Engineer: The surface this antibody Fv covers on its target, a bacterial GIY-YIG nuclease family protein, combines a helix face, a strand and the loop leading into it.

The target is: MPHSESKIKTDIKAYVRKEAGPYKSWYIGVTNDPERRLFVEHGVQKENGWWIYRGATSAAVARKVEEHFINLGMDGAPGGGDEKSDVVYAYKKTSRTKP

The starting binder is: VH: QVQLVQSGAEVKKPGSSVKVSCRASGGTFNDYRISWVRQAPGQGLEWMGGILPSSGTTHYAQKFQGRVTITADASTSTAYMELSSLRSEDTAVYYCARTPDGPGGWRDGGDSYLAYWGQGTLVTVSS VL: AIRMTQSPSSVSASVGDRVTITCRASQSILIFLAWYQQKPGKAPKLLIYSADSLQSGVPSRFSGSGSGTDFTLTISSLQPEDFATYYCQQYYSNPLTFGPGTKVDIK

Co-folded model of the target and the binder:
Amino acid sequence: MPHSESKIKTDIKAYVRKEAGPYKSWYIGVTNDPERRLFVEHGVQKENGWWIYRGATSAAVARKVEEHFINLGMDGAPGGGDEKSDVVYAYKKTSRTKP
Amino acid sequence: QVQLVQSGAEVKKPGSSVKVSCRASGGTFNDYRISWVRQAPGQGLEWMGGILPSSGTTHYAQKFQGRVTITADASTSTAYMELSSLRSEDTAVYYCARTPDGPGGWRDGGDSYLAYWGQGTLVTVSS
Amino acid sequence: AIRMTQSPSSVSASVGDRVTITCRASQSILIFLAWYQQKPGKAPKLLIYSADSLQSGVPSRFSGSGSGTDFTLTISSLQPEDFATYYCQQYYSNPLTFGPGTKVDIK
């Protein structure tokens, strides 16, 4: 279910605030396969980790959200994903995750 | 389309137990929390507890701790709520409810609003 | 547990009226607040999540606002099908808690 840029930003900000953690403790990216990216490639724990992903209305919107949070201090790899990467995801980094 | 179908109405004696079922269809059962909410006649909504089926992790409201047991059976996509030592004030409609589908979700820590609701099960406790 | 209150407990209103319902949390819940509509004999229906986000299929006359401890549900032009009881609910932390409800009746 696609979401607007504004809604995705609001949701991610609220999740970060709930943990009272700084943006630098979080990683953000874009993908077309969030389950594989988060739980296999980044090693985020599905049941015990802190993570969120949201489908954007376009890959361009997903990229704008990614850039927004990188500018606020989240870790990330600008230029990741492709033209089909319309899902934004974020997770709280731990000793077990691979950014 | 996610649907939650509950077992039928029950009439119980004080001191007995009731077990209400909630069968989910139209989604991935294991990854989404199922909560139980009750509503006494003319009263508001009261959260009883919930379960995350994939881990079996449960949380209960303190008021019901020790009397309620919530379980899930992934093979039948069914959650259960059992309330023991029934009293007349336990007369209520009991709802199961589930978090929304979506591109992922908030897993723990009360991050879930309740997007899908069962039809409700009336439990009447009378002498 | 986070205590939720609602005001008013009931309101009498006419079709076309603007109705405002408030919800207060005993501590900050950020934006983790939902609004539900319930009609007699029916399950609650989700209207608003994340304080101000409209659930799919809900008419645009419904809107939510607020953050922290103070939240508002607004019906901009009341329709006959909107006479119901409205509940807020925090989902910031377990135990999940609901407000006591606001009944909206026809005048």
């Amino acid at each position: 279910m696609p979401h607007s840029e504004s809604k995705i930003k609001t949701d991610i900000k609220a999740y970060v605030r709930k943990e009272a953690g700084p943006y630098k403790s979080w990683y953000i990216g874009v993908t077309n396969d969030p389950e594989r990216r988060l739980f296999v490639e980044h090693g985020v724990q599905k049941e015990n980790g802190w993570w969120i992903y949201r489908g954007a209305t376009s890959a361009a919107v997903a990229r704008k959200v990614e850039e927004h949070f990188i500018n606020l201090g989240m870790d990330g790899a600008p230029g990741g994903g492709d033209e089909k990467s319309d899902v934004v995801y974020a997770y709280k980094k731990t000793s077990r995750t691979k950014p | 389309q996610v649907q939650l179908v509950q077992s039928g109405a029950e009439v119980k004696k004080p001191g007995s137990s009731v077990k209400v079922s909630c069968r989910a269809s139209g989604g991935t059962f294991n990854d989404y929390r199922i909560s139980w909410v009750r509503q006494a006649p003319g009263q508001g909504l009261e959260w009883m507890g919930g379960i995350l089926p994939s881990s079996g992790t449960t949380h209960y409201a303190q008021k019901f701790q020790g009397r309620v047991t919530i379980t899930a059976d992934a093979s039948t996509s069914t959650a259960y709520m059992e309330l023991s030592s029934l009293r007349s004030e336990d007369t209520a409609v009991y709802y199961c409810a589930r978090t929304p589908d979506g591109p992922g979700g908030w897993r723990d820590g009360g991050d879930s609003y309740l997007a899908y609701w069962g039809q409700g099960t009336l439990v009447t406790v009378s002498s | 547990a986070i205590r939720m209150t609602q005001s008013p407990s009931s309101v009498s209103a006419s079709v076309g009226d603007r109705v405002t319902i408030t919800c207060r949390a005993s501590q900050s819940i950020l934006i983790f607040l939902a609004w539900y509509q319930q009609k007699p004999g029916k399950a609650p229906k989700l209207l608003i999540y994340s304080a101000d986000s409209l659930q799919s299929g809900v008419p645009s006359r419904f809107s939510g606002s607020g953050s922290g401890t103070d939240f508002t549900l607004t019906i901009s032009s009341l329709q006959p099908e909107d006479f119901a009881t409205y509940y807020c609910q925090q989902y910031y932390s377990n135990p999940l808690t609901f407000g006591p409800g606001t009944k909206v009746d026809i005048k």

Analyst: Nothing here comes from an assay; all structures and binding effects are computed. Numbering runs sequentially along each chain, with H: and L: marking the binder's heavy and light chains and target residues left unprefixed.

Engineer: Is H:P103T an upgrade or a downgrade for binding?

Analyst: A predicted upgrade, and the new template. In CDR-H3, proline rests against Y53, whereas threonine meets Y15. H:G102 gains a backbone hydrogen bond with Y53 and H:Y32 bonds to E35, though H:W106 leaves Y15. Removing proline's ring may let the loop pair with the strand.

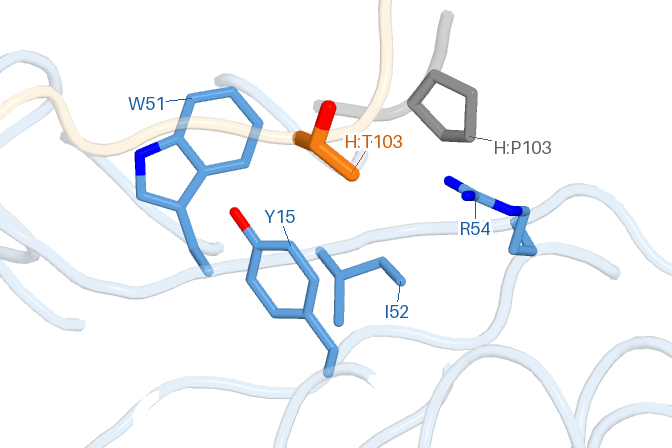
H:P103T near Y15, W51, I52 and R54, with the old binder laid onto the new pose, the old side chain gray, the new orange and target residues blue. These views use one predicted model apiece and draw its polar contacts as dashes; the description keeps to bonds found in a majority of the models.

Engineer: Suppose someone swaps in H:D31A. Is that an upgrade?

Analyst: No, a large predicted downgrade, with no reliable pose. This CDR-H1 aspartate forms a salt bridge with K46, which apparently outweighs its nearness to the like-charged E35.

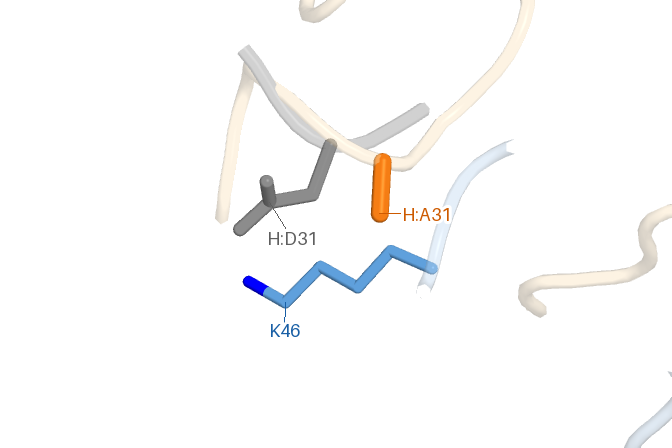
H:D31A near K46, laid onto the earlier design's pose.

Engineer: Is H:D101P/H:T103A/L:Y92R stronger or weaker than the template?

Analyst: Far weaker in the model, which cannot place it confidently. In the template, H:D101 grazes Y53, H:T103 meets Y15, and L:Y92 in CDR-L3 lies against K18. Arginine might repel that lysine, but no substitution can be blamed individually.

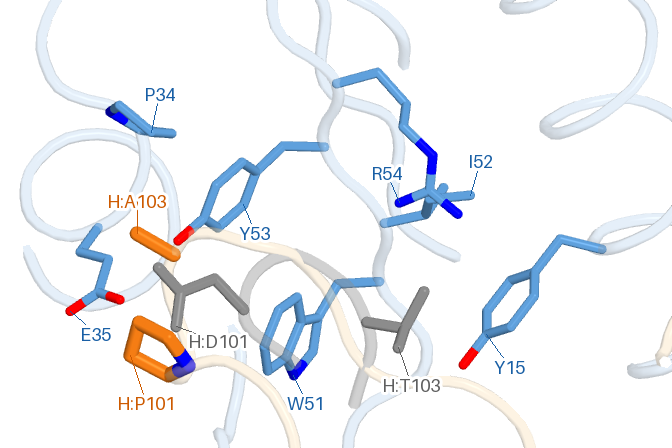
H:T103A/H:D101P near Y15, Y53 and R54, laid onto the earlier design's pose.

Engineer: Could H:Y32S/H:G102E/L:S50F cost the binder some grip?

Analyst: Yes, the predicted grip loosens sharply and the pose becomes uncertain. All three original residues make hydrogen bonds: H:Y32 to E35, H:G102 to Y53 and R54, and L:S50 in CDR-L2 to K7. Which change hurts is unresolved.

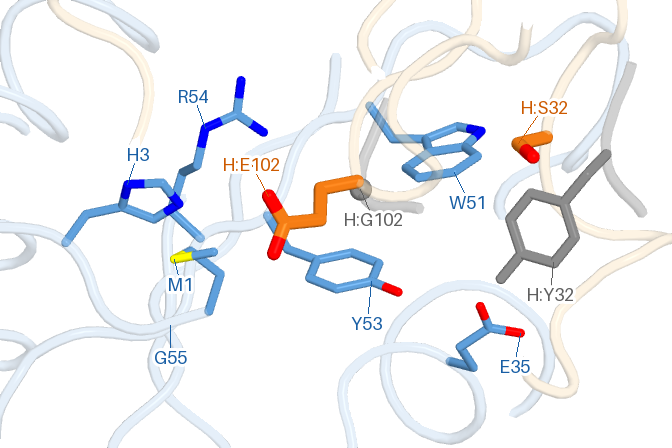
H:G102E/H:Y32S near E35, Y53 and R54.

Engineer: Would H:L52Y/H:D101N be preferred over the template?

Analyst: Yes, it is predicted to bind better and becomes the template. In CDR-H2, leucine contacts only E47, while the larger tyrosine also reaches K46. Position H:101 skims Y53 either way, and H:R107 approaches the like-charged K92. Broader packing may help, but neither substitution is isolated.

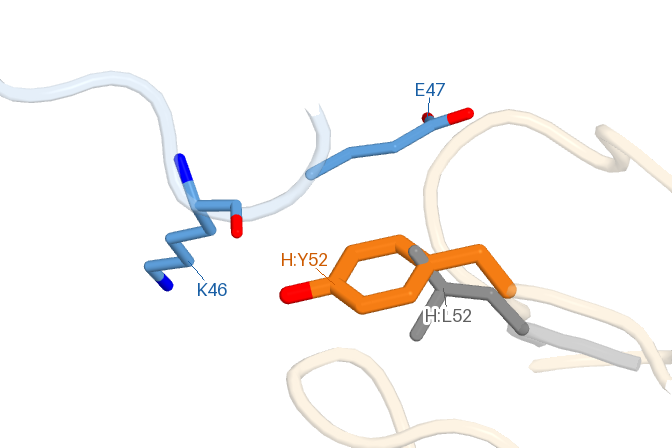
H:L52Y beside K46 and E47.

Engineer: Upgrade or downgrade for H:S112D?

Analyst: A computed upgrade, and it carries forward. Neither side chain at this CDR-H3 position steadily touches the target, so the effect seems indirect. H:T103 now packs against Y53 and pairs with its backbone, and H:S54 bonds to E47. H:D31 no longer sits close to E35, but loses its packing on K46, and the H:Y32 bond to E35 disappears.

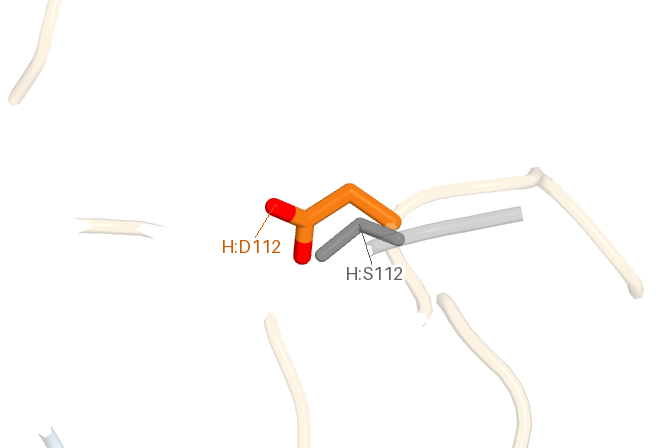
H:S112D, with no target residue close enough to draw.

Engineer: Suppose H:N101D/H:G102L/L:Y49D goes in. Does binding improve?

Analyst: Yes, the prediction improves, making this the template. Framework L:Y49 only brushes the target's histidine 3, whereas aspartate forms a salt bridge with K7. The restored H:D101 makes no steady contact, and H:102 remains marginal. Elsewhere, H:D111 pairs with R54, L:S50 bonds to K7 and H:T103 adds a bond to Y53's backbone, while contacts with E47, G49 and W50 drop away. Charge pairing plausibly helps, though the credit cannot be divided.

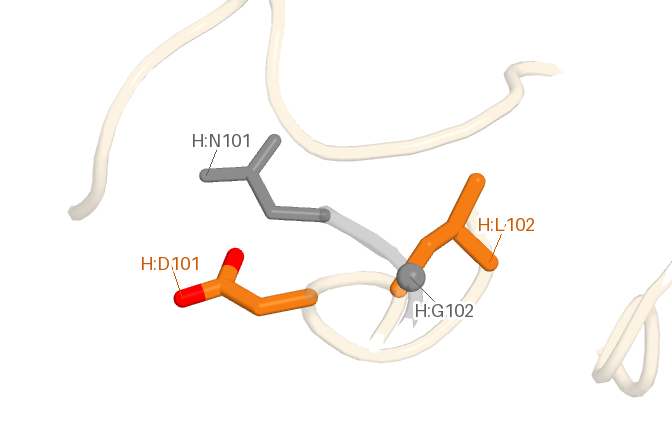
H:G102L/H:N101D, with no target residue close enough to draw.

Engineer: Is the H:T103V design stronger or weaker?

Analyst: Weaker, as modelled. Valine is similar in shape and keeps the backbone bonds and Y53 packing. It lacks threonine's hydroxyl, which bonds to R54 and Y53's backbone, so those bonds probably matter.

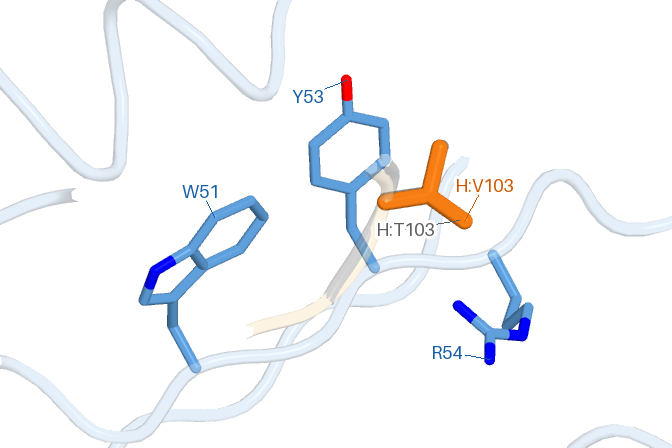
H:T103V beside W51, Y53 and R54.

Engineer: Could H:R107K loosen the grip?

Analyst: No, the expected grip stays about the same, and the template keeps arginine. Both positive side chains merely skim E47, N48 and G49 from CDR-H3, and losing a faint W50 contact seems to cost little.

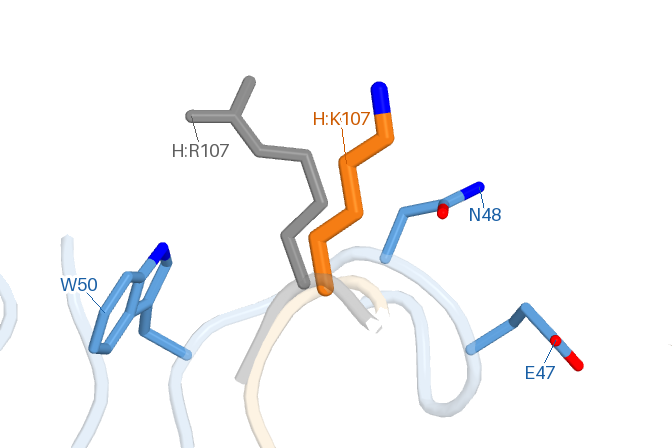
H:R107K near E47, N48 and W50.

Engineer: Would H:Y52K be preferred for engaging the target?

Analyst: No, the template is predicted to bind better. Tyrosine has no steady contact by now, and lysine gains packing and a salt bridge with E47. However, H:S55 loses its hydrogen bond to E47, so lysine may just displace a useful partner.

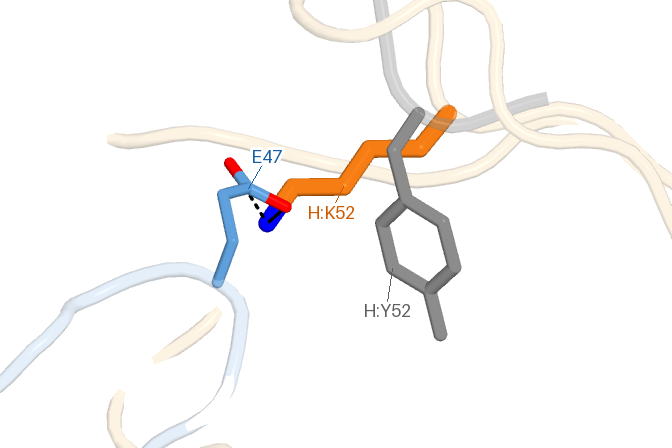
H:Y52K beside E47.

Engineer: Is H:S54L/H:G104T an upgrade or a downgrade?

Analyst: A predicted downgrade. Leucine reaches K46 where serine has no lasting contact, and threonine presses against Y15 and I52, which glycine hardly meets. H:G105 gains a bond to Y15, but H:D111 and L:F32 lose their hold on that ring. Crowding there is possible, though either substitution could be responsible.

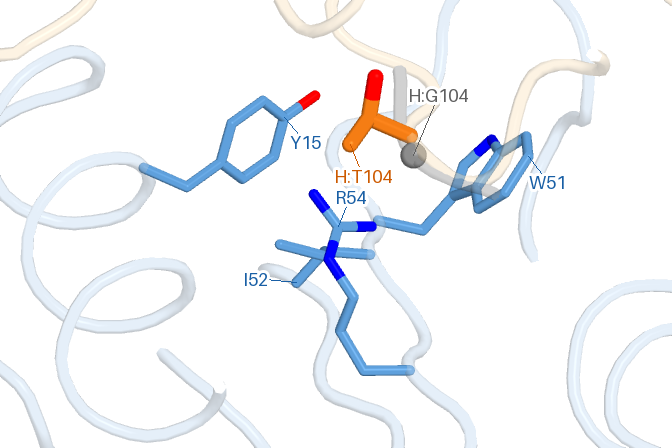
H:G104T near Y15, W51, I52 and R54.

Engineer: Suppose someone tries L:S50N. An upgrade?

Analyst: No, a computed downgrade. Serine bonds to K7, while the longer asparagine bonds to D11 instead. K7 appears to be the more useful partner.

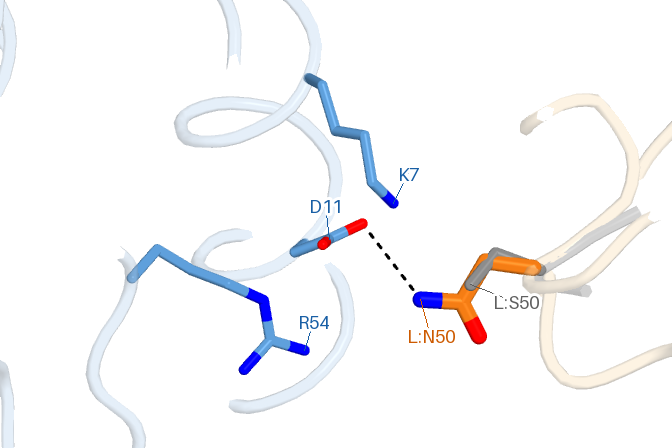
L:S50N near K7, D11 and R54.

Engineer: Is H:T103W stronger or weaker than the template?

Analyst: Much weaker by prediction, without a trustworthy pose. Tryptophan cannot reproduce threonine's hydroxyl bonds to Y53 and R54, and its bulk probably obstructs the backbone pairing too.

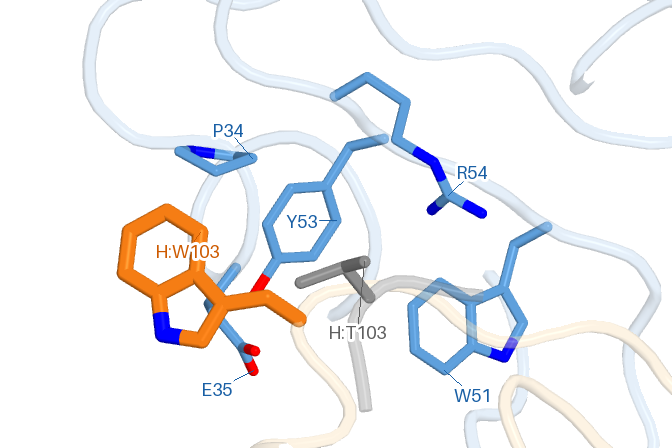
H:T103W near W51, Y53 and R54, laid onto the earlier design's pose.

Engineer: Could L:F32Y cost some grip?

Analyst: Yes, a great deal in the model, and the pose shifts. This CDR-L1 phenylalanine nestles against A14, Y15 and K18. Tyrosine keeps only A14 and bonds to D11. Despite new packing on K7 and T10, H:D111 leaves Y15 and nears the like-charged D11, L:L30 leaves R17, and H:S55 loses E47. The added hydroxyl seems to pull the binder out of register.

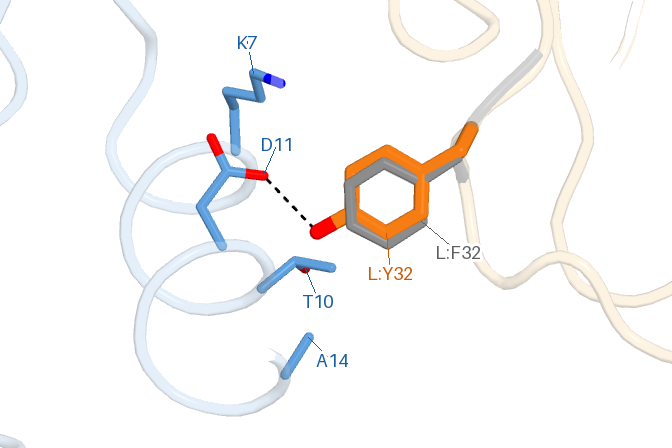
L:F32Y near K7, T10, D11 and A14, with the old binder laid onto the new pose.

Engineer: Would H:T103Y/L:Y92Q be preferred over the template?

Analyst: No, the template is expected to bind far better, and this design finds no dependable placement. It replaces both the threonine bonded to the strand and the ring lying against K18. Bulk at H:103 is suspect, as with tryptophan, but glutamine may contribute.

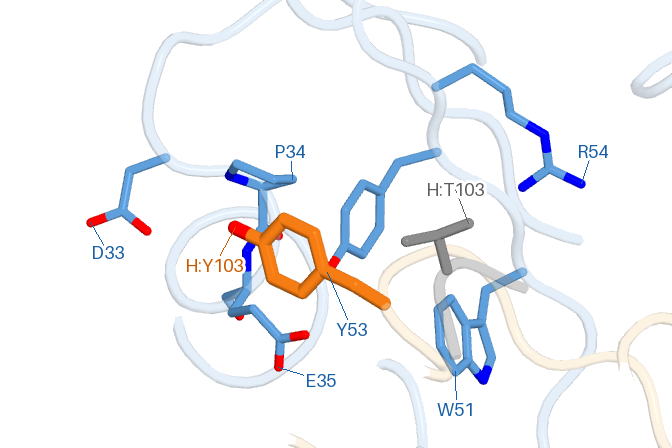
H:T103Y near W51, Y53 and R54, laid onto the earlier design's pose.

Engineer: Which design comes out best overall?

Analyst: The one carrying H:L52Y/H:G102L/H:P103T/H:S112D/L:Y49D, predicted to bind far better than the start, with a confidently modelled interface.

Its sequence is: VH: QVQLVQSGAEVKKPGSSVKVSCRASGGTFNDYRISWVRQAPGQGLEWMGGIYPSSGTTHYAQKFQGRVTITADASTSTAYMELSSLRSEDTAVYYCARTPDLTGGWRDGGDDYLAYWGQGTLVTVSS VL: AIRMTQSPSSVSASVGDRVTITCRASQSILIFLAWYQQKPGKAPKLLIDSADSLQSGVPSRFSGSGSGTDFTLTISSLQPEDFATYYCQQYYSNPLTFGPGTKVDIK

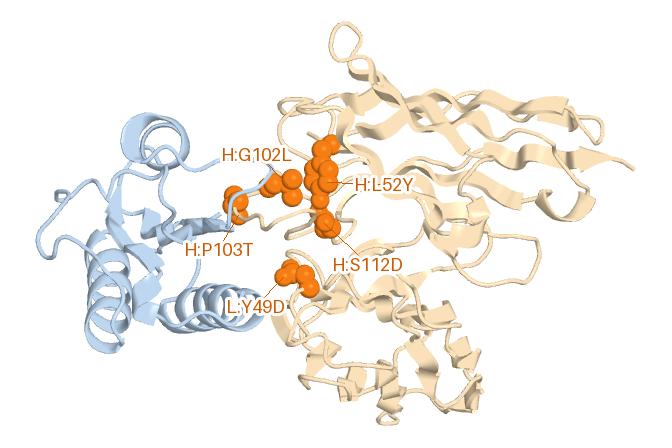
The whole final complex, with the target pale blue, the binder pale orange and side chains that differ from the start as orange spheres.

Engineer: So what does this target want from a binder?

Analyst: Along the strand, the predictions favor a small hydroxyl-bearing residue at H:103 for Y53 and R54, with H:G105 pairing to W51. On the helix, they favor hydrophobic packing from L:L30, L:I31, L:F32, L:Y92 and H:W106 across A14, Y15, R17 and K18. Aspartates at H:31, H:111 and L:49 match K46, R54 and K7, while serines at L:50 and L:53 bond to K7 and H:S55 holds E47. They disfavor bulk or loss of the hydroxyl at H:103, an added hydroxyl at L:32, removing the acid at H:31, and new contacts that displace existing bonds to K7, Y15 or E47.